The target was the Co-chaperone DjlA N-terminal domain-containing protein from Sandaracinus amylolyticus.

Target sequence: MDFTQLNPQERLALAALVRTMLRLDRSYSSEESERLHAIAEELGDPEAFWEAIERAAQSVTNERELEAVTRGVTRPESRELMLDVLESVAAAEVESSAELKMLADLRALWNMPAPA

Starting antibody Fv, with heavy (HC) and light (LC) chains each numbered sequentially: VH: QVQLVQSGAEVKKPGSSVKVSCKASGGIFSSYAYGWVRQAPGQGLEWVGSVLPKYDAPNYARKFQGRVTITADKSSNIAYMELTSLRFEDTAVYYCARAEVGEDVSPLFYDVKYLDVWGQGTTVTVSS VL: QSALTQPPSASGSPGQSVTISCTGTYNKGSVFGFQSWYQQHAGKVPKLMIFEVSKRPSGVPDRFSGSKSGNTASLTVSGLQAEDEADYYCSSWLIIANELVFGGGTKLTVL

The predicted pose of the binder on its target:
């Protein structure tokens, strides 16, 4: 799993999706913060990941813009990476119905099967 | 020209509640968020929270979660902050401020970018 | 929680330049965005001086400038004047925690 293999538009989309998922869960805890940091390390370039989060806050500010950047992710390997990251973020806490719905909607948008 | 006019000074006992109002005039009320910043005597600025009136979407600093309610009345262009279970350390000047959040922002994506217009402040004194 | 650290004081003589720093203390998952500076004269309400790192609102003199490098934002006041004597607060939005944070303030004295 390697963030550096994503192009700039894919990095923006991942950051916007992670940011969206974290906001579906209103909880802010030391455990959630630690897990997010661990995910950033697993992605291979934590500084680039945090910079993408900052850029997403500046440029993706509604559901329409989120959908646009998400639809711009066309590579299957990028889609799989992003779903793995988002599932890892959701698993850092008790999964909510909103987070599960977000994952299902994203799989539908990208024409990907539900996990077994 | 946008102005924020706050309600008058309050003297409260510990354990009670205070509700401060902030009336906005000029500009489009629902295009912005409205934030609350307090300043204890001789101290710095501290964020309390905000509301995005278009969606009735509040956001509270973690320190105040559970004691603060921030609301807005779009029909009157008034934002409110209510702080409960008052303590001596809640003695401060409470400012409302208009917050820029960007164009066409929805509640899930709402970030406070900066505070461009400030009210005159409301002194809340918690004293026995 | 993450905090913004400012020096408690700064000083300069009229006509000089002074730079006030504002450094974010990283916690895991902390992301600072939308950096701003506020001026507060004694007994007055705060006033926005710089927004979005380096932009000036209308009416703020161009001798006030902002910049950012890494976790450190800087406010530079050039051509110091007596009226610049005030407290200066940096702020940033914590993008993950969803709250605004202020630095502790810097008292600028014009000698």
């Amino acid at each position: 799993m390697d963030f550096t293999q994503l192009n700039p538009q894919e990095r923006l989309a991942l950051a916007a999706l992670v940011r969206t998922m974290l906001r579906l869960d209103r909880s802010y805890s030391s455990e959630e913060s630690e897990r997010l940091h661990a995910i950033a390390e697993e992605l291979g370039d934590p500084e680039a990941f945090w910079e993408a989060i900052e850029r997403a806050a500046q440029s993706v500010t509604n559901e329409r813009e989120l959908e646009a950047v998400t639809r711009g992710v066309t590579r299957p390997e990028s889609r799989e990476l992003m779903l793995d990251v988002l599932e890892s973020v959701a698993a850092a806490e008790v999964e909510s119905s909103a987070e599960l719905k977000m994952l299902a909607d994203l799989r539908a948008l990208w024409n990907m099967p539900a996990p077994a | 020209q946008v102005q924020l006019v706050q309600s008058g000074a309050e003297v409260k006992k510990p354990g009670s509640s205070v509700k401060v109002s902030c009336k906005a005039s000029g500009g489009i009320f629902s295009s912005y968020a409205y934030g609350w910043v307090r300043q204890a005597p001789g101290q710095g600025l501290e964020w309390v929270g905000s509301v995005l009136p278009k969606y009735d979407a509040p956001n509270y600093a973690r320190k105040f979660q559970g004691r603060v309610t921030i609301t807005a009345d779009k029909s009157s262009n008034i934002a409110y902050m209510e702080l409960t279970s008052l303590r001596f350390e809640d003695t401060a000047v409470y400012y409302c401020a208009r917050a820029e959040v960007g164009e066409d922002v929805s509640p899930l994506f709402y970030d406070v970018k900066y505070l461009d217009v400030w009210g005159q402040g409301t002194t809340v004194t918690v004293s026995s | 929680q993450s905090a913004l650290t400012q020096p408690p004081s700064a000083s300069g003589s009229p006509g000089q330049s002074v730079t006030i720093s504002c450094t974010g203390t990283y916690n895991k998952g902390s992301v600072f965005g939308f950096q701003s500076w506020y001026q507060q004269h004694a007994g007055k309400v705060p006033k926005l001086m710089i927004f979005e790192v380096s932009k000036r609102p209308s009416g703020v003199p161009d001798r006030f400038s902002g910049s950012k490098s890494g976790n450190t934002a800087s406010l530079t006041v050039s051509g110091l004047q007596a009226e610049d004597e005030a407290d200066y607060y940096c702020s940033s939005w914590l993008i993950i925690a969803n709250e605004l944070v202020f630095g502790g303030g810097t008292k600028l004295t014009v000698l």

All structures and binding effects here are model predictions, and experiments might show otherwise.

## Variant 1: HC D104E

HC D104, in CDR-H3, hydrogen-bonded to target N62 and formed a salt bridge with target R64. Bearing the D104E substitution, the binder was predicted to bind far less strongly, and the starting design remained the parent sequence. No reliable binding pose emerged. Glutamate keeps the charge but adds a methylene, so the site probably depends on aspartate's short reach.

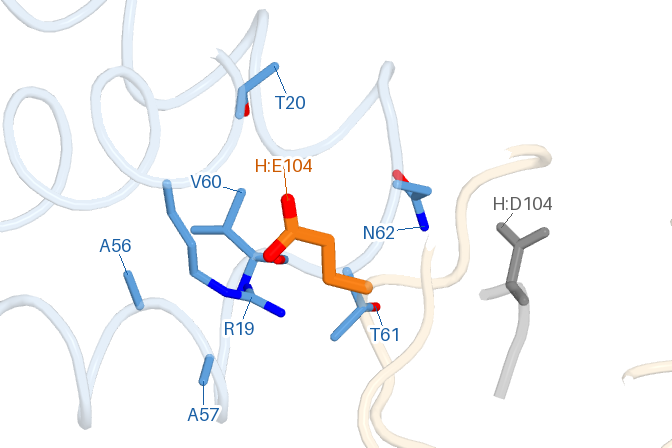
HC D104E overlaid on the parent pose near target T61 and N62, with the old side chain gray, the new one orange and target residues blue. These views use one predicted model apiece and draw its polar contacts as dashes; the text goes by what most predictions agree on, which may be fewer bonds.

## Variant 2: HC S106H/LC G33A

HC S106, in CDR-H3, made a backbone-to-backbone hydrogen bond with target T61 and also hydrogen-bonded to target E63. LC G33, in CDR-L1, only grazed target E54. The modelled interaction lost much of its strength, and both substitutions were dropped. The binder could not be placed with confidence. Either larger residue may have crowded its surroundings, but neither was tested alone.

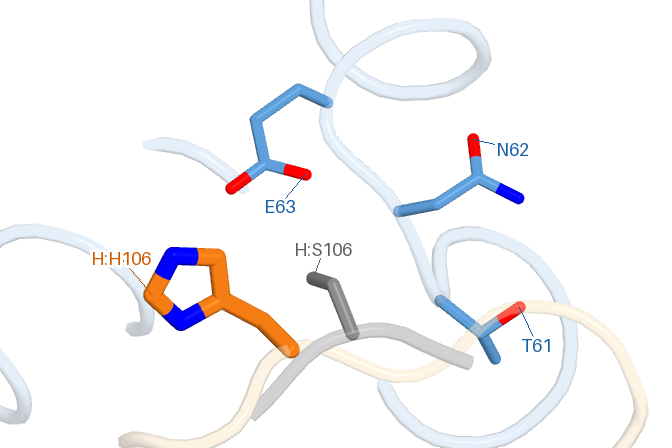
HC S106H overlaid on the parent pose beside target T61, N62 and E63.

## Variant 3: LC I96L

LC I96, in CDR-L3, lay against target L22, Y28 and L36. Given I96L, the variant was expected to surpass the parent in binding, and it became the new parent sequence. Leucine kept target Y28 and L36 and exchanged L22 for I53, while LC I95 gained contact with target R19. Moving the branch point outward probably fitted this hydrophobic patch better without adding bulk.

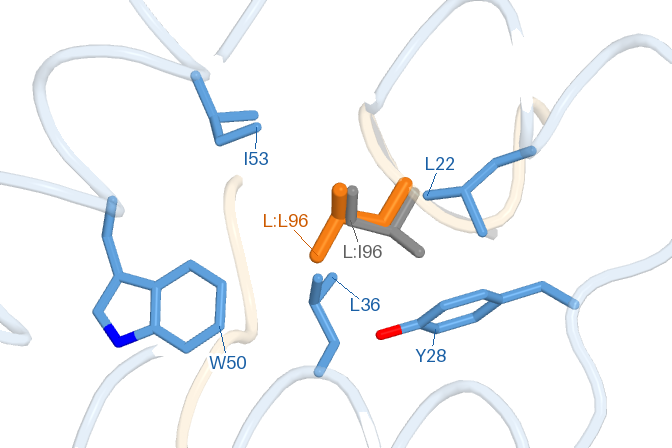
LC I96L among target L22, Y28, L36, W50 and I53.

## Variant 4: LC G29N/F34K

In CDR-L1, LC G29 shared a backbone hydrogen bond with target H37, and LC F34 rested against target Q58. With both substitutions made, predicted affinity climbed, and the pair was carried forward. LC N29 hydrogen-bonded to target S33 and lay against H37 and W50, whereas LC K34 only brushed target Q58 and LC I95 lost target R19. Asparagine's added contacts are a plausible explanation, though the credit belongs to the pair.

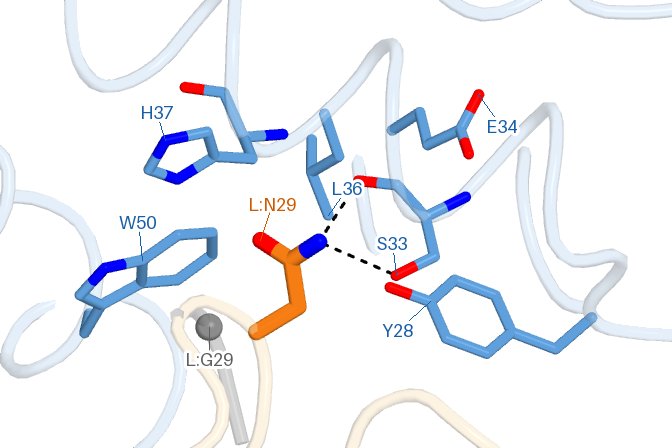
LC G29N near target S33, H37 and W50.

## Variant 5: HC P58Y

HC P58, in CDR-H2, had a backbone hydrogen bond with R26 in a target loop. Predicted binding with P58Y roughly held, and the parent sequence was kept. The tyrosine lay against target R26 in place of that bond, apparently an even trade.

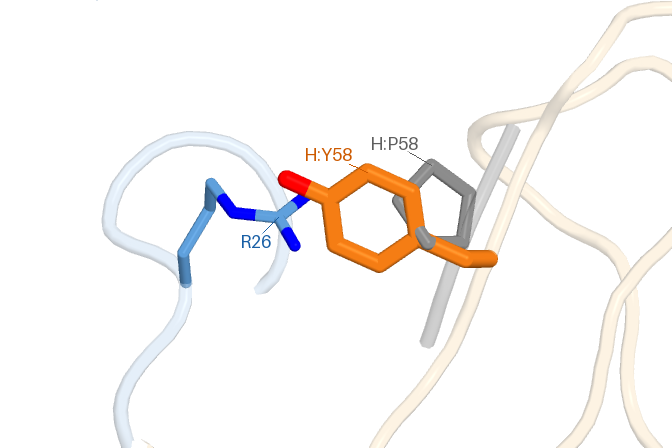
HC P58Y beside target R26.

## Variant 6: LC I95P

LC I95, in CDR-L3, contacted E54 and A57 on a target helix. Bearing I95P, the binder was predicted to bind less strongly, so isoleucine stayed. Proline touched target R19 and A57, and LC L96 picked up target I53. However, HC S106 lost target T61 and N62, and HC F109 lost a backbone hydrogen bond with target R23. Proline's rigid backbone may have shifted CDR-L3 enough to unsettle CDR-H3.

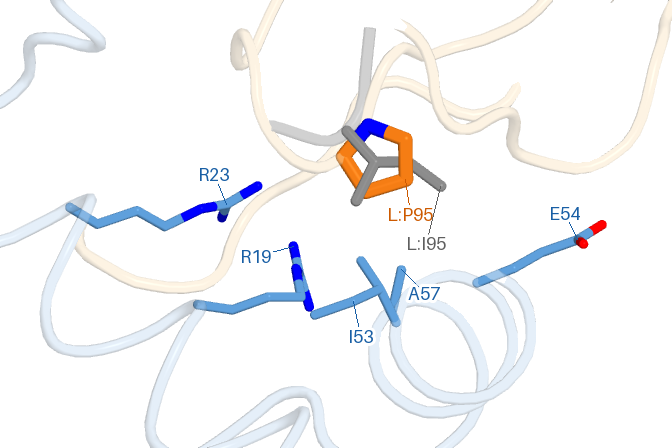
LC I95P near target R19, E54 and A57.

## Variant 7: HC S106G/LC L94D

HC S106 lay against target N62 between its hydrogen bonds to T61 and E63, while LC L94, in CDR-L3, had no lasting target contact. The modelled interaction gained strength, and this variant became the parent sequence. HC G106 kept only the backbone bond to target T61, LC D94 made no steady contact, and the backbone bond of HC F109 moved from target R23 to R19. The serine side chain thus seemed dispensable. Glycine may have let the loop settle, but the contacts do not explain the gain or assign it to either substitution.

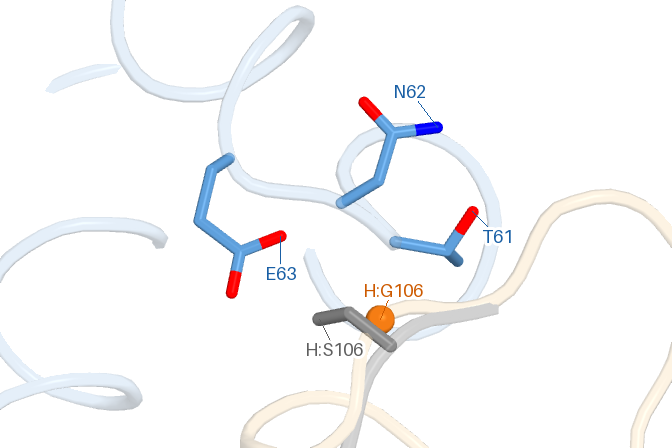
HC S106G beside target T61, N62 and E63.

## Variant 8: LC Y26F

LC Y26, in CDR-L1, rested against target W50. Given Y26F, the variant was expected to about equal the parent, which was retained. Phenylalanine made no persistent target contact, suggesting that neither the hydroxyl nor this touch on W50 contributed much.

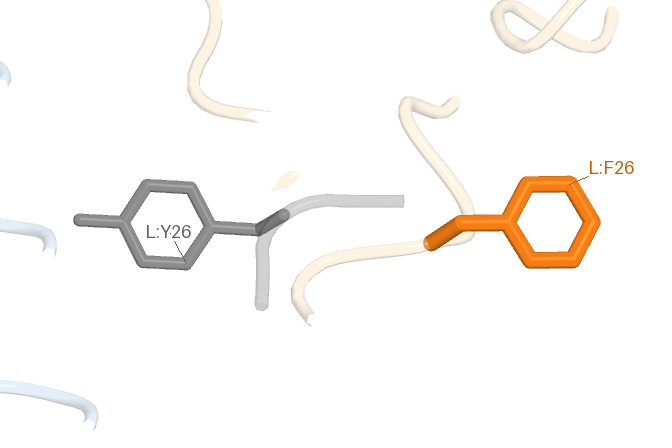
LC Y26F, with the parent overlaid on the variant pose and no target residue close enough to draw.

## Variant 9: HC F109M/LC N27W

HC F109, in CDR-H3, nestled against target T61, N62, E63 and L66 and had a backbone hydrogen bond with R19. LC N27, in CDR-L1, only skimmed target H37. With these substitutions, predicted affinity fell steeply, and neither was kept. No dependable pose was found. Flexible methionine may have filled the ring's space poorly, or tryptophan may have been too bulky.

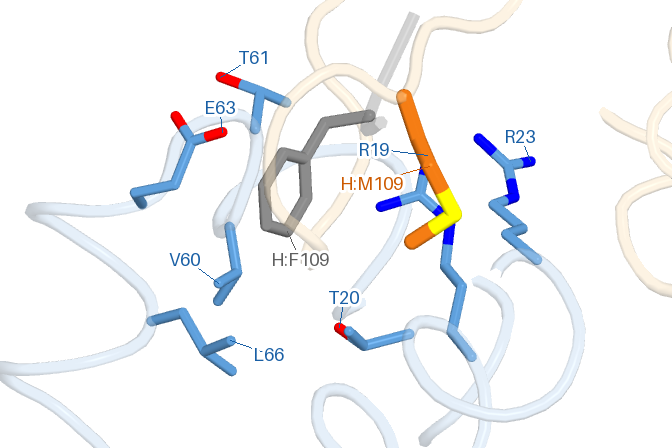
HC F109M overlaid on the parent pose among target R19, T61, E63 and L66.

## Variant 10: LC K28G/N98D

LC K28, in CDR-L1, had a backbone hydrogen bond with target H37, and LC N98, in CDR-L3, lay against target R23 and hydrogen-bonded to it. Predicted binding with K28G/N98D worsened, and the parent sequence stood. LC G28 kept its bond and LC D98 formed a salt bridge with target R23, but HC F109 lost its bond to target R19. Because HC D111 already paired with that same R23, another carboxylate may have been redundant. Glycine could also have loosened CDR-L1.

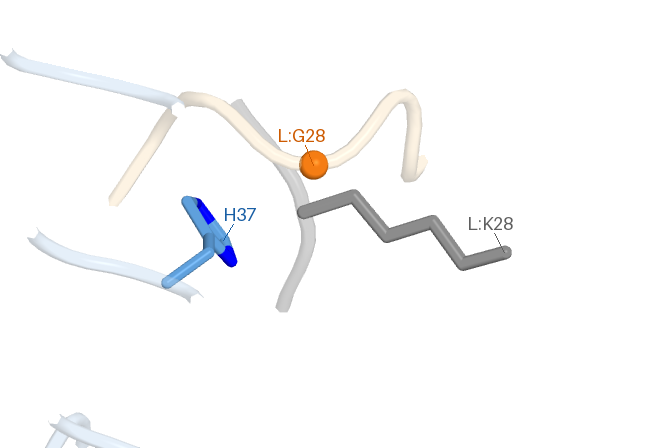
LC K28G beside target H37.

## Variant 11: HC D111E

HC D111, in CDR-H3, formed salt bridges with R19 and R23 on one target helix. Bearing D111E, the binder was predicted to bind less strongly, so aspartate was retained. Glutamate made no stable contact. HC D104 took over both arginines and gave up target N62, while HC G106 lost target T61. The longer side chain probably could not hold the same geometry, leaving the loop to rearrange.

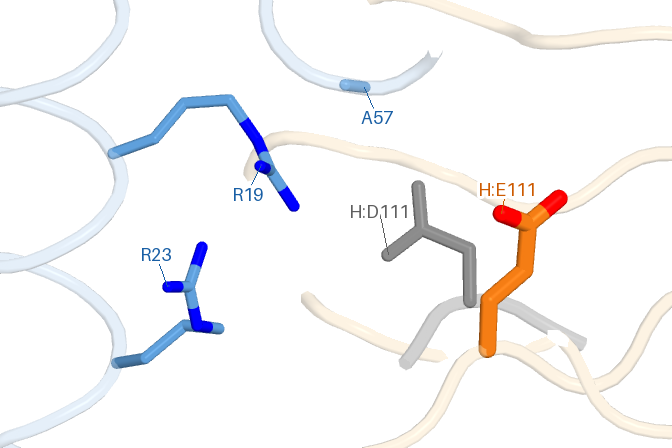
HC D111E near target R19 and R23.

## Variant 12: HC D104L/LC N98R

HC D104 engaged target N62 and R64, and LC N98 engaged target R23. The modelled interaction was far weaker than the parent's, and the pair was discarded. The pose was too uncertain to read. Leucine cannot supply a carboxylate's polar bonds, and arginine would bring like charge toward target R23, so either could have been responsible.

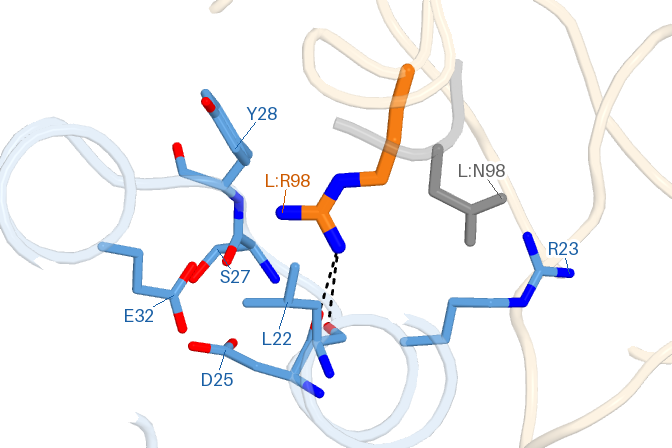
LC N98R near target R23, D25, Y28 and E32.

## Variant 13: HC D104Y

Here HC D104, the partner of target N62 and R64, was replaced alone. Given D104Y, the variant was expected to fall far short of the parent and was set aside. It yielded no trustworthy pose. Together with the glutamate and leucine variants, this suggested that the position needs both negative charge and small size.

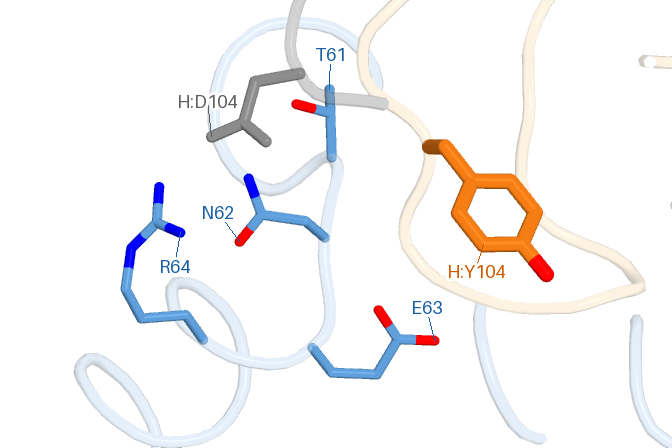
HC D104Y overlaid on the parent pose beside target N62 and R64.

## Variant 14: LC L96Y

In the current parent, LC L96 sat against target Y28, L36 and W50. With L96Y, predicted affinity dropped sharply, so leucine stayed. The binding mode could not be resolved. A patch that accepted isoleucine and leucine was probably too confined for a long aromatic side chain with a polar tip.

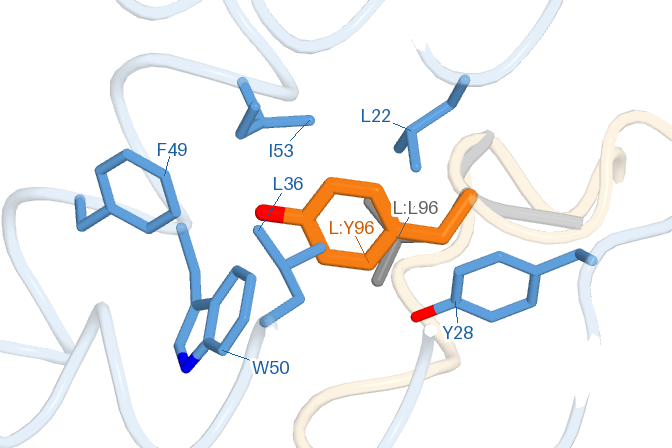
LC L96Y overlaid on the parent pose among target Y28, L36, W50 and I53.

## Variant 15: LC K28S

LC K28 met the target through its backbone hydrogen bond with H37. Predicted binding with K28S held about level, and the parent sequence was unchanged. Serine had no consistent target contact, implying that both the lysine side chain and that bond mattered little.

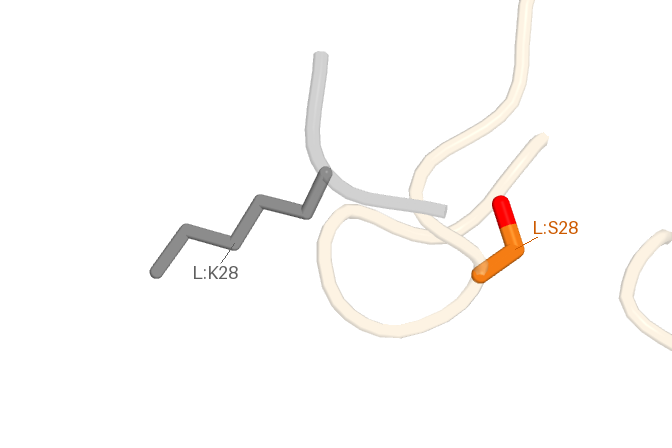
LC K28S, with the parent overlaid on the variant pose and no target residue within drawing range.

## Variant 16: HC D111G/LC V31I

HC D111 bridged target R19 and R23, while LC V31, in CDR-L1, lay against target W50, I53 and E54. Bearing both substitutions, the binder was predicted to bind less strongly, and neither was adopted. HC G111 had no steady contact, LC I31 kept only target W50, and HC F109 lost its bond to target R19. Losing the salt bridges was a likely cost, as with D111E, though isoleucine may also have fitted poorly.

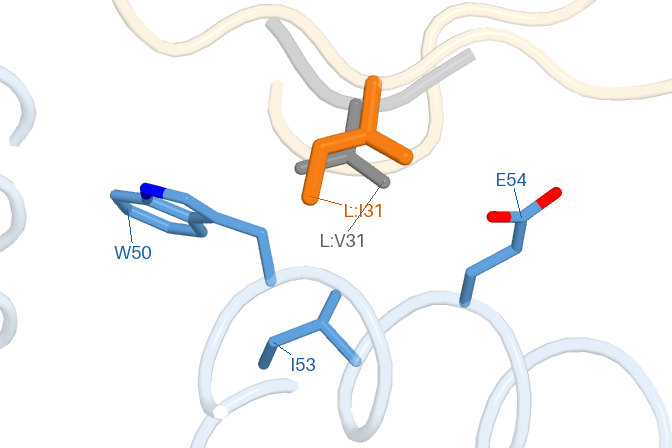
LC V31I beside target W50, I53 and E54.

## Variant 17: LC K28H/N29Y

In the current parent, LC K28 and N29 each had a backbone hydrogen bond with target H37. The modelled interaction lost strength, and the parent sequence was retained. Neither new residue stayed in contact with the target. LC I95 gained target I53, but LC V31 lost target W50 and HC F109 lost its bond to target R19. The adjacent rings may have displaced CDR-L1. Since position 28 tolerated serine, tyrosine is the likelier suspect, but it was not isolated.

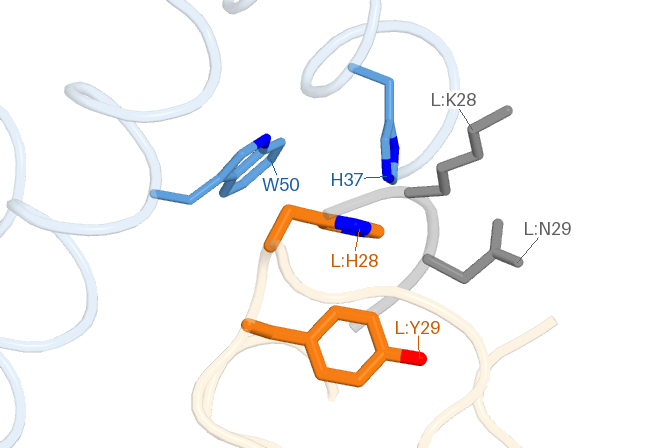
LC K28H/N29Y near target H37 and W50, with the parent overlaid on the variant pose.

## The resulting design

The best design was variant 7, carrying HC S106G and LC G29N/F34K/L94D/I96L. It was predicted to bind far better than the starting design, with a confidently modelled interface.

Final sequence: VH: QVQLVQSGAEVKKPGSSVKVSCKASGGIFSSYAYGWVRQAPGQGLEWVGSVLPKYDAPNYARKFQGRVTITADKSSNIAYMELTSLRFEDTAVYYCARAEVGEDVGPLFYDVKYLDVWGQGTTVTVSS VL: QSALTQPPSASGSPGQSVTISCTGTYNKNSVFGKQSWYQQHAGKVPKLMIFEVSKRPSGVPDRFSGSKSGNTASLTVSGLQAEDEADYYCSSWDILANELVFGGGTKLTVL

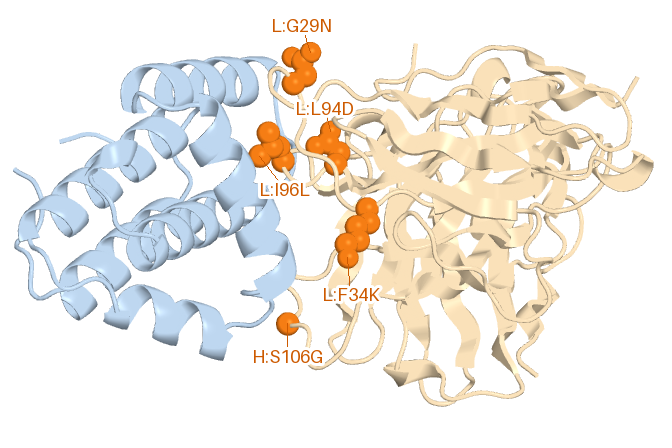
The final complex, with the target pale blue, the binder pale orange and side chains that differ from the start as orange spheres.

## What the target wants

The predictions favored short acidic side chains in CDR-H3: HC D104 for target N62 and R64, and HC D111 for target R19 and R23. Even glutamate was a poor replacement at either position. Between them, they favored a small residue at HC 106, with its backbone against target T61. The ring of HC F109 beside target L66 appeared worth keeping, although it was changed only in a pair. HC L108 and Y110, which also engaged target R23, went untested.

On the light chain, the predictions favored moderately sized aliphatic residues: leucine at LC 96 against target Y28, L36 and W50, isoleucine at LC 95 against target E54 and A57, and probably valine at LC 31. Paired substitutions gave more tentative support to neutral asparagines at LC 29 and LC 98. HC 58, LC 26 and LC 28 each tolerated a substitution without predicted benefit.

The predictions argued against replacing either CDR-H3 aspartate, against tyrosine at LC 96 and proline at LC 95, and, less certainly, against added bulk at HC 106 or in CDR-L1.